The target is a tetratricopeptide repeat-containing protein from Alphaproteobacteria.

Target sequence: MRKAADILYLLSTYAIKGQFVEKALIYSQSGHHLFPQDTRLLETYVFSLLLNGNYEKAEEVLKSTDIRSQNLDFLRLRLSMILKKTTEEKTQLARMYLST

Starting nanobody, numbered sequentially along the chain: QVQLVESGGGLVQAGGSLRLSCAASGSILLIIEMGWYRQAPGKQRELVAAIDFLGEIDYADSVKGRFTLSRDNAKNTVYLQMNSLKPEDTAVYYCNVKSRGDYWGQGTQVTVSS

Predicted complex (target, then binder):
């Protein structure tokens, strides 16, 4: 079980660093589902959601966890900045992230 | 566009210290990795230190224990504290940001005299 969490974490981080954003989400979502208390997988999942423009799901996930970390705190801050923007700005930002 | 502002280079005697700063600005929403590479004359550009989106830091073996990378996430800024500098650290130091693309600074010269 621990070995599977490590593998999913590794695949997720490799996909993120290689900018394979859809695969990053698939691996990290599966990782968080199977290992919901693994902080690394939660952090990677939230980051992957943001990379894919899934801001509402990221907010839902962040609100539903009692896990605290500096990485999650930074992600909460970044998400709040994204959600404050106008609909047009949010659309422009999402297009910027998705157009690659 | 993404703009990288590097500062802090210069001339220093062996054993001295320098602190490099790189601030990323513009259309940056998420940073995957940010840090420093260096290139000495006649050599290939090499990693010095980089911090990823999880806060994990990777150092070149040649600088471990002497250089410290730190980050201010709110300012999209990294700092490289370079202590116990050696002449072999002489190079142009480049800031690098990975964020839906790969962005490079103009470089700052670090010269360590014996």
């Amino acid at each position: 079980m621990r070995k599977a969490a490590d593998i999913l974490y590794l695949l997720s981080t490799y996909a993120i660093k290689g900018q394979f954003v859809e695969k990053a989400l698939i691996y990290s979502q599966s990782g968080h589902h199977l290992f919901p208390q693994d902080t690394r997988l939660l952090e990677t999942y939230v980051f992957s959601l943001l990379l894919n423009g899934n801001y509402e799901k990221a907010e839902e996930v962040l609100k539903s966890t009692d896990i605290r970390s500096q990485n999650l705190d930074f992600l909460r801050l970044r998400l709040s900045m994204i959600l404050k923007k106008t609909t047009e700005e949010k659309t422009q930002l999402a297009r910027m992230y998705l157009s690659t | 566009q993404v703009q990288l502002v590097e500062s802090g280079g210069g001339l220093v005697q062996a054993g001295g210290s320098l602190r490099l700063s790189c601030a990323a600005s513009g259309s940056i929403l998420l940073i995957i990795e940010m840090g420093w590479y260096r290139q000495a004359p006649g050599k290939q550009r090499e990693l010095v230190a980089a911090i990823d989106f999880l806060g994990e830091i990777d150092y070149a073996d040649s600088v471990k224990g002497r250089f410290t990378l730190s980050r201010d996430n709110a300012k999209n800024t990294v700092y490289l504290q370079m202590n116990s500098l050696k002449p072999e650290d002489t190079a142009v130091y480049y800031c690098n940001v990975k964020s839906r693309g790969d962005y490079w600074g103009q470089g700052t010269q670090v010269t360590v005299s014996s």

Every structure and binding outcome here is a computer prediction, and none is measured in the laboratory.

## Candidate 1: positions 29 and 100

Problem: The starting nanobody is the current lead. Suppose it carries L to G at position 29 (CDR1) and R to V at position 100 (CDR3). Would it be a poorer binder?

Solution: Yes, a far poorer one is predicted, and the changes are dropped. In the lead, binder L29 rests against target L93 and its backbone hydrogen-bonds to target R78, while binder R100 only grazes the surface. The candidate has no reliable placement. Glycine may loosen CDR1, but neither change can be singled out.

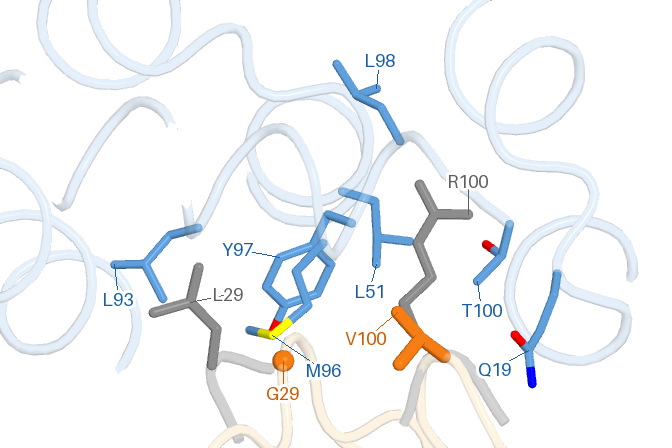
L to G at position 29 and R to V at position 100, overlaid on the lead's pose near target Q19, L51 and L93, with old side chains gray, new ones orange and target residues blue. Here and below, any dashes link polar atoms that lie close in one sampled model; the text follows the consensus of the predictions, so the two can differ.

## Candidate 2: positions 29 and 54

Problem: Weaker or stronger: the binder with L to F at position 29 and L to Y at position 54 (CDR2)?

Solution: Much weaker, by prediction, so the lead stays. Binder F29 lies against target R78 and I82, without the backbone bond to R78. Binder L54 contacts target Y9, E43 and N71, whereas Y54 hydrogen-bonds to target T44. The pose shifts, and binder F53 leaves target I16. Either larger side chain could be responsible.

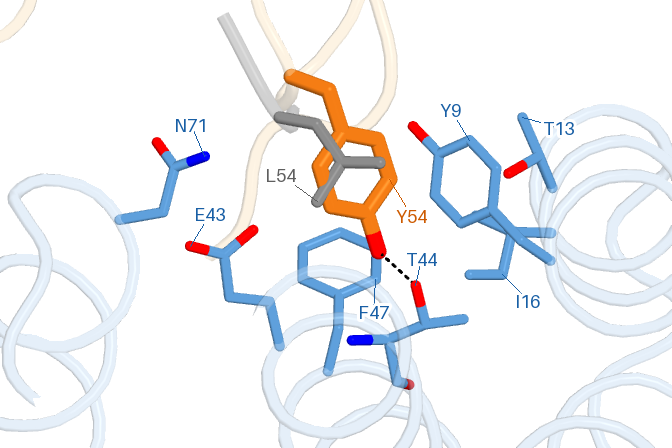
L to Y at position 54, with target Y9, E43, T44 and N71.

## Candidate 3: position 29

Problem: Does L to Q at position 29 strengthen the binder's hold on the target?

Solution: No, predicted binding stays roughly where it was, and the change is not kept. Binder Q29 retains the backbone hydrogen bond to target R78 and leans on target I82 instead of L93. A backbone bond needs no particular side chain, which may be why a polar residue of similar size is tolerated.

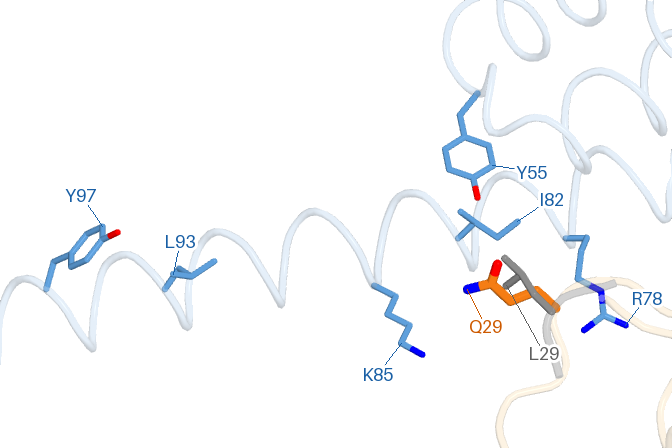
L to Q at position 29, with target R78, I82 and L93.

## Candidate 4: positions 29 and 100

Problem: Which direction does binding move with L to T at position 29 and R to W at position 100?

Solution: Sharply downward in the prediction, leaving the lead in place. The nanobody docks differently. Binder T29 gives up target R78 and L93 and merely brushes Y9 and K17. Binder W100, replacing a peripheral arginine, hydrogen-bonds to target E43 and N71. These new bonds apparently do not make up for the lost arrangement, though either change could cause the move.

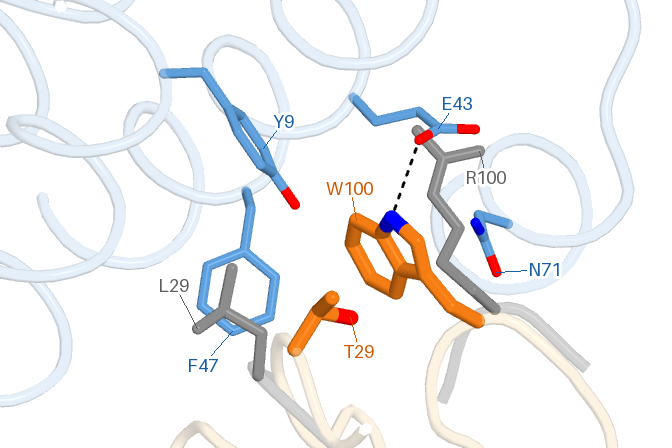
L to T at position 29 and R to W at position 100, with the old binder overlaid on the new pose near target Y9, E43 and N71.

## Candidate 5: positions 53 and 100

Problem: Sort F to Y at position 53 (CDR2), together with R to L at position 100, into one of three bins: stronger binder, weaker binder, or no change.

Solution: A much weaker binder is predicted, with no dependable pose, and both changes are discarded. In the lead, binder F53 nestles among target T13, I16, T44 and F47. A tyrosine hydroxyl could be costly to bury there, but the change at the lightly touching position 100 prevents a firm conclusion.

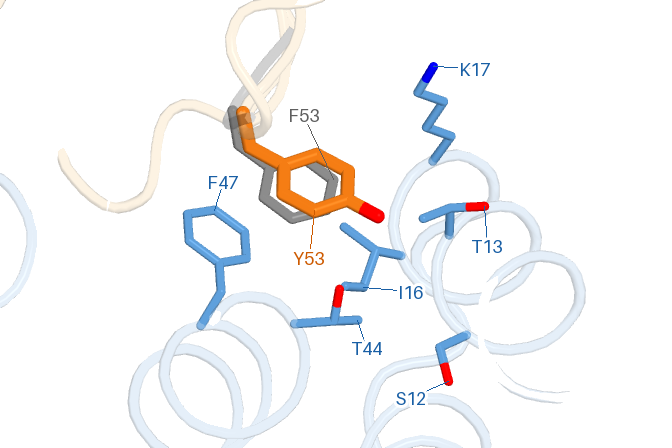
F to Y at position 53, overlaid on the lead's pose beside target T13, I16, T44 and F47.

## Candidate 6: position 54

Problem: What is L to Q at position 54 likely to do to binding?

Solution: Likely nothing, the prediction says, so leucine stays. Binder L54 touches target Y9 and E43, with a backbone hydrogen bond to N71. Q54 instead hydrogen-bonds to target Y9 and T13, which looks like an even trade.

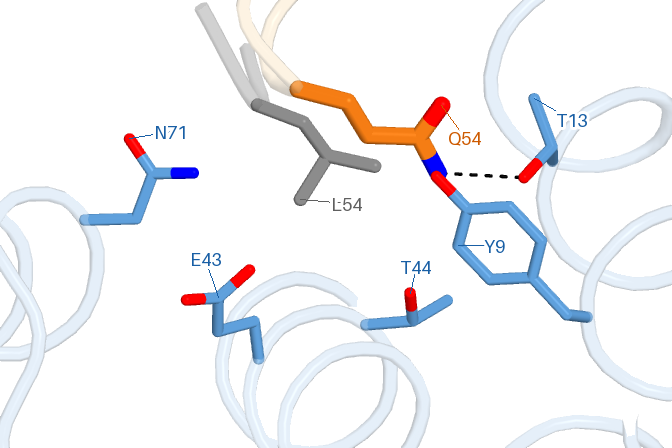
L to Q at position 54, with target Y9, T13, E43 and N71.

## Candidate 7: position 54

Problem: Suppose L to F at position 54 is present. Would the nanobody be a poorer binder?

Solution: No, a better one is predicted, and it becomes the current lead. Binder F54 gives up leucine's contacts with target Y9 and N71 and spreads across T13, I16, E43, T44 and F47. Neighbouring binder F53 leaves target I16 for N71, F74 and L75. The two rings plausibly cover enough nonpolar surface to outweigh losses such as binder N76's hydrogen bond to target R78.

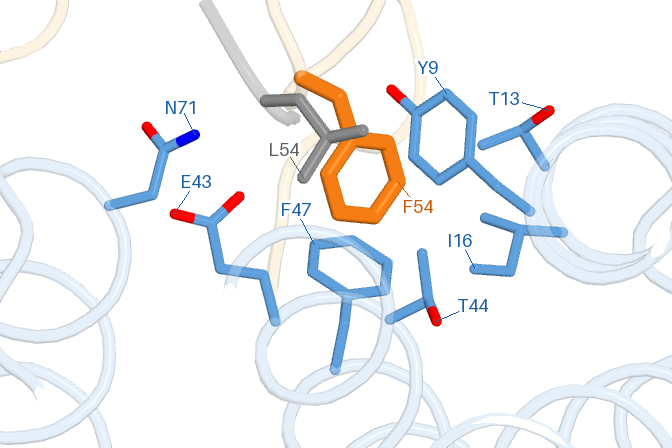
L to F at position 54, with target T13, I16, E43, T44 and F47.

## Candidate 8: position 33

Problem: Weaker or stronger: the binder with E to Y at position 33 (CDR1)?

Solution: Neither, by prediction, and the lead is unchanged. Binder E33 hardly reaches target K17, while Y33 lies against it. However, binder D52 loses its salt bridge to K17, and binder G101 its backbone bond to target Q19. Gain and loss seem to cancel.

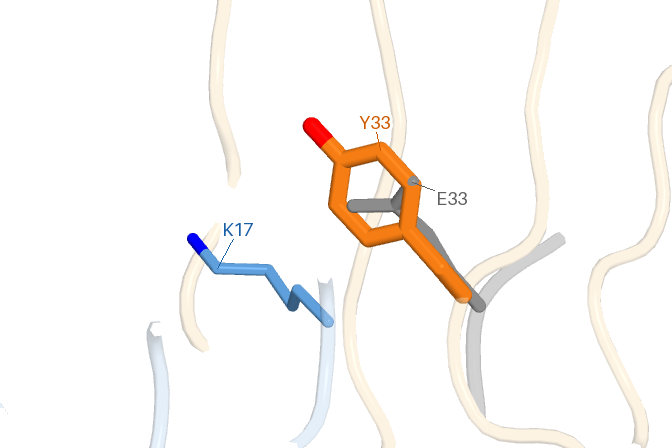
E to Y at position 33, with target K17.

## Candidate 9: positions 26 and 100

Problem: Do G to Q at position 26 (CDR1) and R to T at position 100 strengthen the binder's hold?

Solution: Yes, predicted binding strengthens, and both changes enter the current lead. Binder G26 has no lasting contact and Q26 only skims target R78, while position 100 skims target Q19 before and after. Nearby, binder L29 settles against target R78 and M81, and binder L30 reaches target I82, although some contacts with target Q19 and Y9 disappear. The benefit may be indirect, through a better seated CDR1, and this pairing cannot say which change provides it.

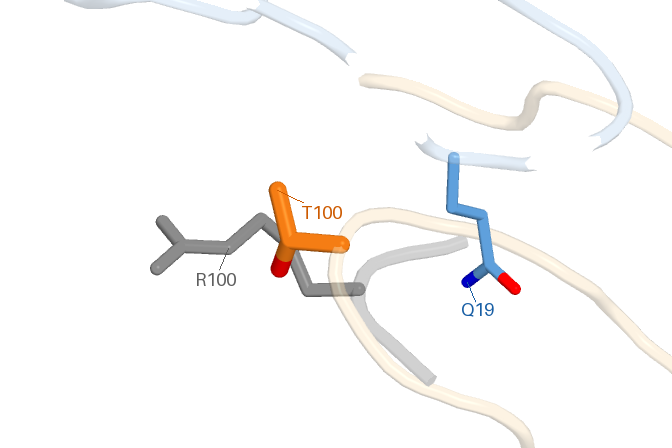
R to T at position 100, with target Q19.

## Candidate 10: position 27

Problem: Which direction does binding move with S to F at position 27 (CDR1)?

Solution: Far downward in the prediction, so serine stays. Binder S27 makes only a glancing contact with target K85, yet with F27 no convincing complex forms. That contact does not explain the loss; the ring might crowd the interface or reshape the loop.

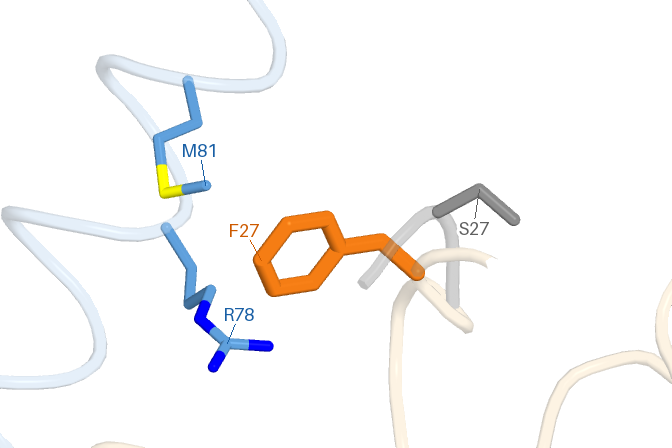
S to F at position 27, overlaid on the lead's pose near target R78 and M81.

## Candidate 11: position 30

Problem: Sort L to V at position 30 (CDR1): stronger binder, weaker binder, or no change?

Solution: A weaker binder is predicted, and the change is dropped. Like leucine, binder V30 touches target F47, L50 and L51, but it misses I82. Binder L29 also loses its grip on target R78 and M81. The shorter side chain probably fills this hydrophobic patch less well, unsettling its neighbour.

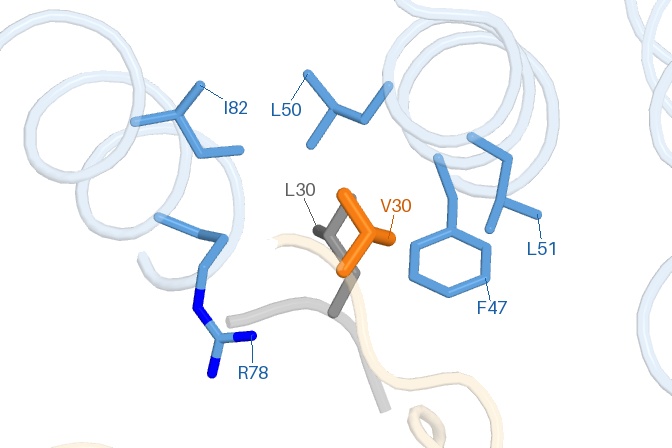
L to V at position 30, with target F47, L50, L51 and I82.

## Candidate 12: position 54

Problem: What is F to L at position 54 likely to do to binding?

Solution: Likely diminish it greatly, according to the prediction, so phenylalanine stays. Without the ring spanning target T13, I16, E43, T44 and F47, the binder finds no trustworthy placement. This supports the value of F54, but the contacts do not explain the severity, since the starting design docks with leucine here.

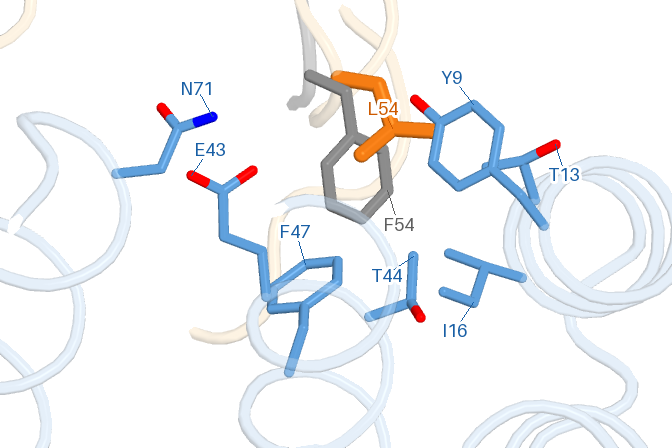
F to L at position 54, overlaid on the lead's pose among target T13, I16, E43, T44 and F47.

## Candidate 13: positions 30 and 54

Problem: Suppose L to V at position 30 and F to L at position 54 are both present. Would the nanobody be a poorer binder?

Solution: Yes, a far poorer one is predicted, and neither change is kept. Binder V30 again misses target I82, and binder L54 trades the ring's broad contact for a light touch on target Y9 and T13. Binder F53 slips from target N71 and F74 back to I16. Each change is unfavorable alone, and neither rescues the other.

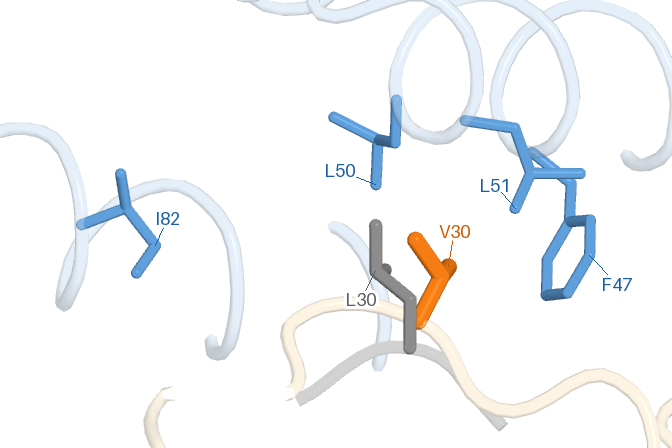
L to V at position 30, with target F47, L50, L51 and I82.

## Candidate 14: position 52

Problem: Weaker or stronger: the binder with D to F at position 52 (CDR2)?

Solution: Stronger, by prediction, making this the current lead. Binder D52 touches only target K17, whereas F52 also covers T13 and I16, taking them over from binder F54. Binder E56 gains a salt bridge to K17, while binder L30 loses target I82. Lysine has a greasy stem and a charged tip, so a ring beside an acid may suit both parts.

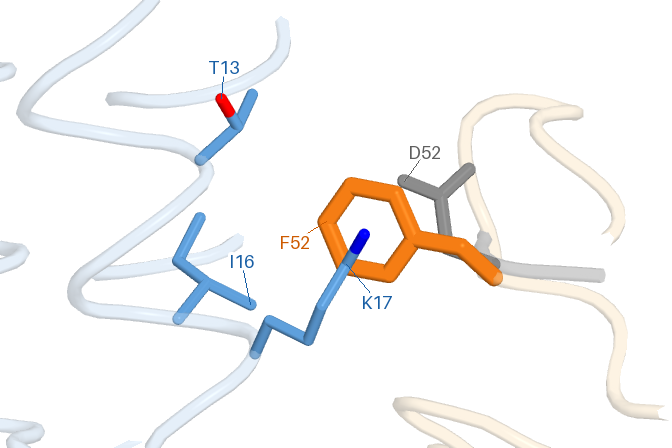
D to F at position 52, with target T13, I16 and K17.

## Candidate 15: position 52

Problem: Does F to Q at position 52 strengthen the binder's hold?

Solution: No, predicted binding gets weaker, and F52 remains. Binder Q52 keeps target K17 but lets go of T13 and I16, and binder L29 loses its backbone bond to target R78. With aspartate and glutamine both trailing phenylalanine, nonpolar coverage seems to matter more here than simply removing a charge.

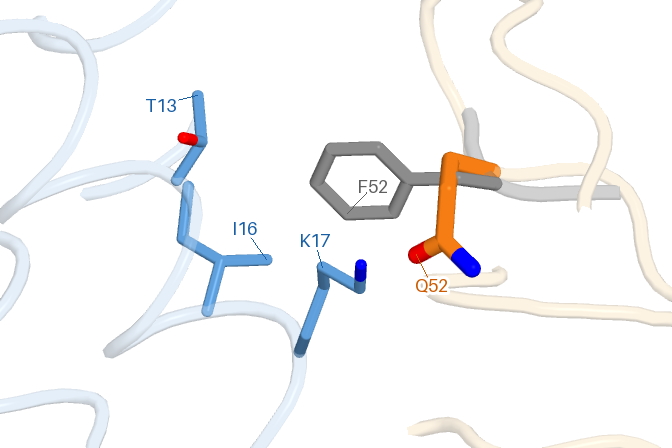
F to Q at position 52, with target T13, I16 and K17.

## Candidate 16: position 100

Problem: Which direction does binding move with T to R at position 100?

Solution: Nowhere; the prediction stays about flat, and threonine is retained. Either residue only brushes target Q19 and L51. Binder I32 gains contact with Q19 as binder S99 loses its backbone bond to it. This hints that Q26 supplies the gain in candidate 9, although position 52 has changed since then.

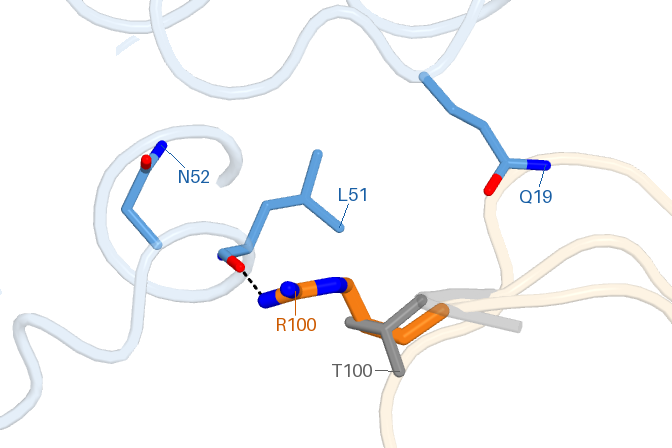
T to R at position 100, with target Q19 and L51.

## Candidate 17: position 30

Problem: Sort L to Y at position 30: stronger binder, weaker binder, or no change?

Solution: A much weaker binder is predicted, so leucine stays. Of leucine's target partners F47, L50 and L51, binder Y30 keeps only L51. Binder L29 loses target M81 and binder I32 loses L51, and new hydrogen bonds from binder Q26 to target R78 apparently cannot compensate. With valine also worse, the patch seems to favor leucine's size and shape.

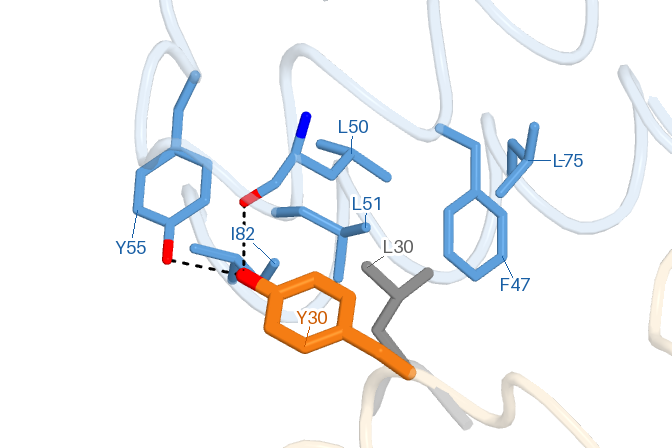
L to Y at position 30, with target F47, L50 and L51.

## The final design

Candidate 14 is the best overall, with a confidently modelled interface and far better predicted binding than the start. It carries G to Q at position 26, D to F at position 52, L to F at position 54 and R to T at position 100.

Final sequence: QVQLVESGGGLVQAGGSLRLSCAASQSILLIIEMGWYRQAPGKQRELVAAIFFFGEIDYADSVKGRFTLSRDNAKNTVYLQMNSLKPEDTAVYYCNVKSTGDYWGQGTQVTVSS

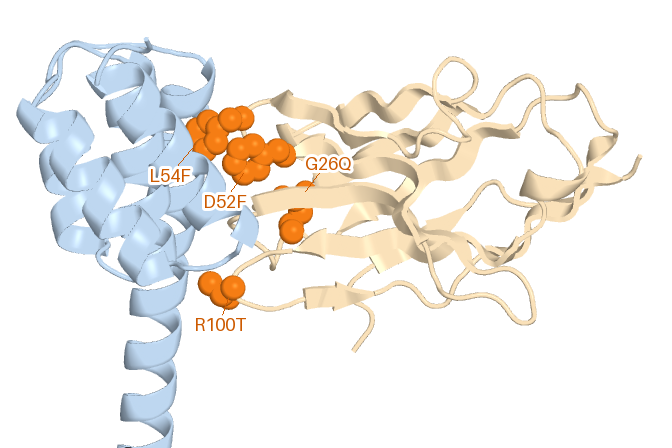
The whole final complex, with the target pale blue, the binder pale orange and side chains that differ from the start as orange spheres.

## What this target wants

The predictions favor hydrophobic coverage of the helical surface around target F47. In CDR2, phenylalanines provide it: binder F52 on target T13, I16 and K17, binder F53 on target F47, N71, F74 and L75, and binder F54 on target E43, T44 and F47. In CDR1, they favor leucine at position 30 against target F47, L50 and L51, with binder I32 alongside.

Polar contacts border this core. Target R78 hydrogen-bonds to binder N76 and the backbones of binder L29 and N73, target K17 pairs with binder E56, and target Q19 meets binder S99 and D102. Binder Q26 is worth keeping, though its role is inferred. Position 29 tolerates glutamine, and position 100 accepts threonine or arginine.

The predictions argue against phenylalanine at position 27, valine or tyrosine at 30, aspartate or glutamine at 52, and a return to leucine at 54. Tyrosine at 53 or 54, glycine, threonine or phenylalanine at 29, and hydrophobic residues at 100 fare badly only in paired changes, so they remain suspects without individual proof.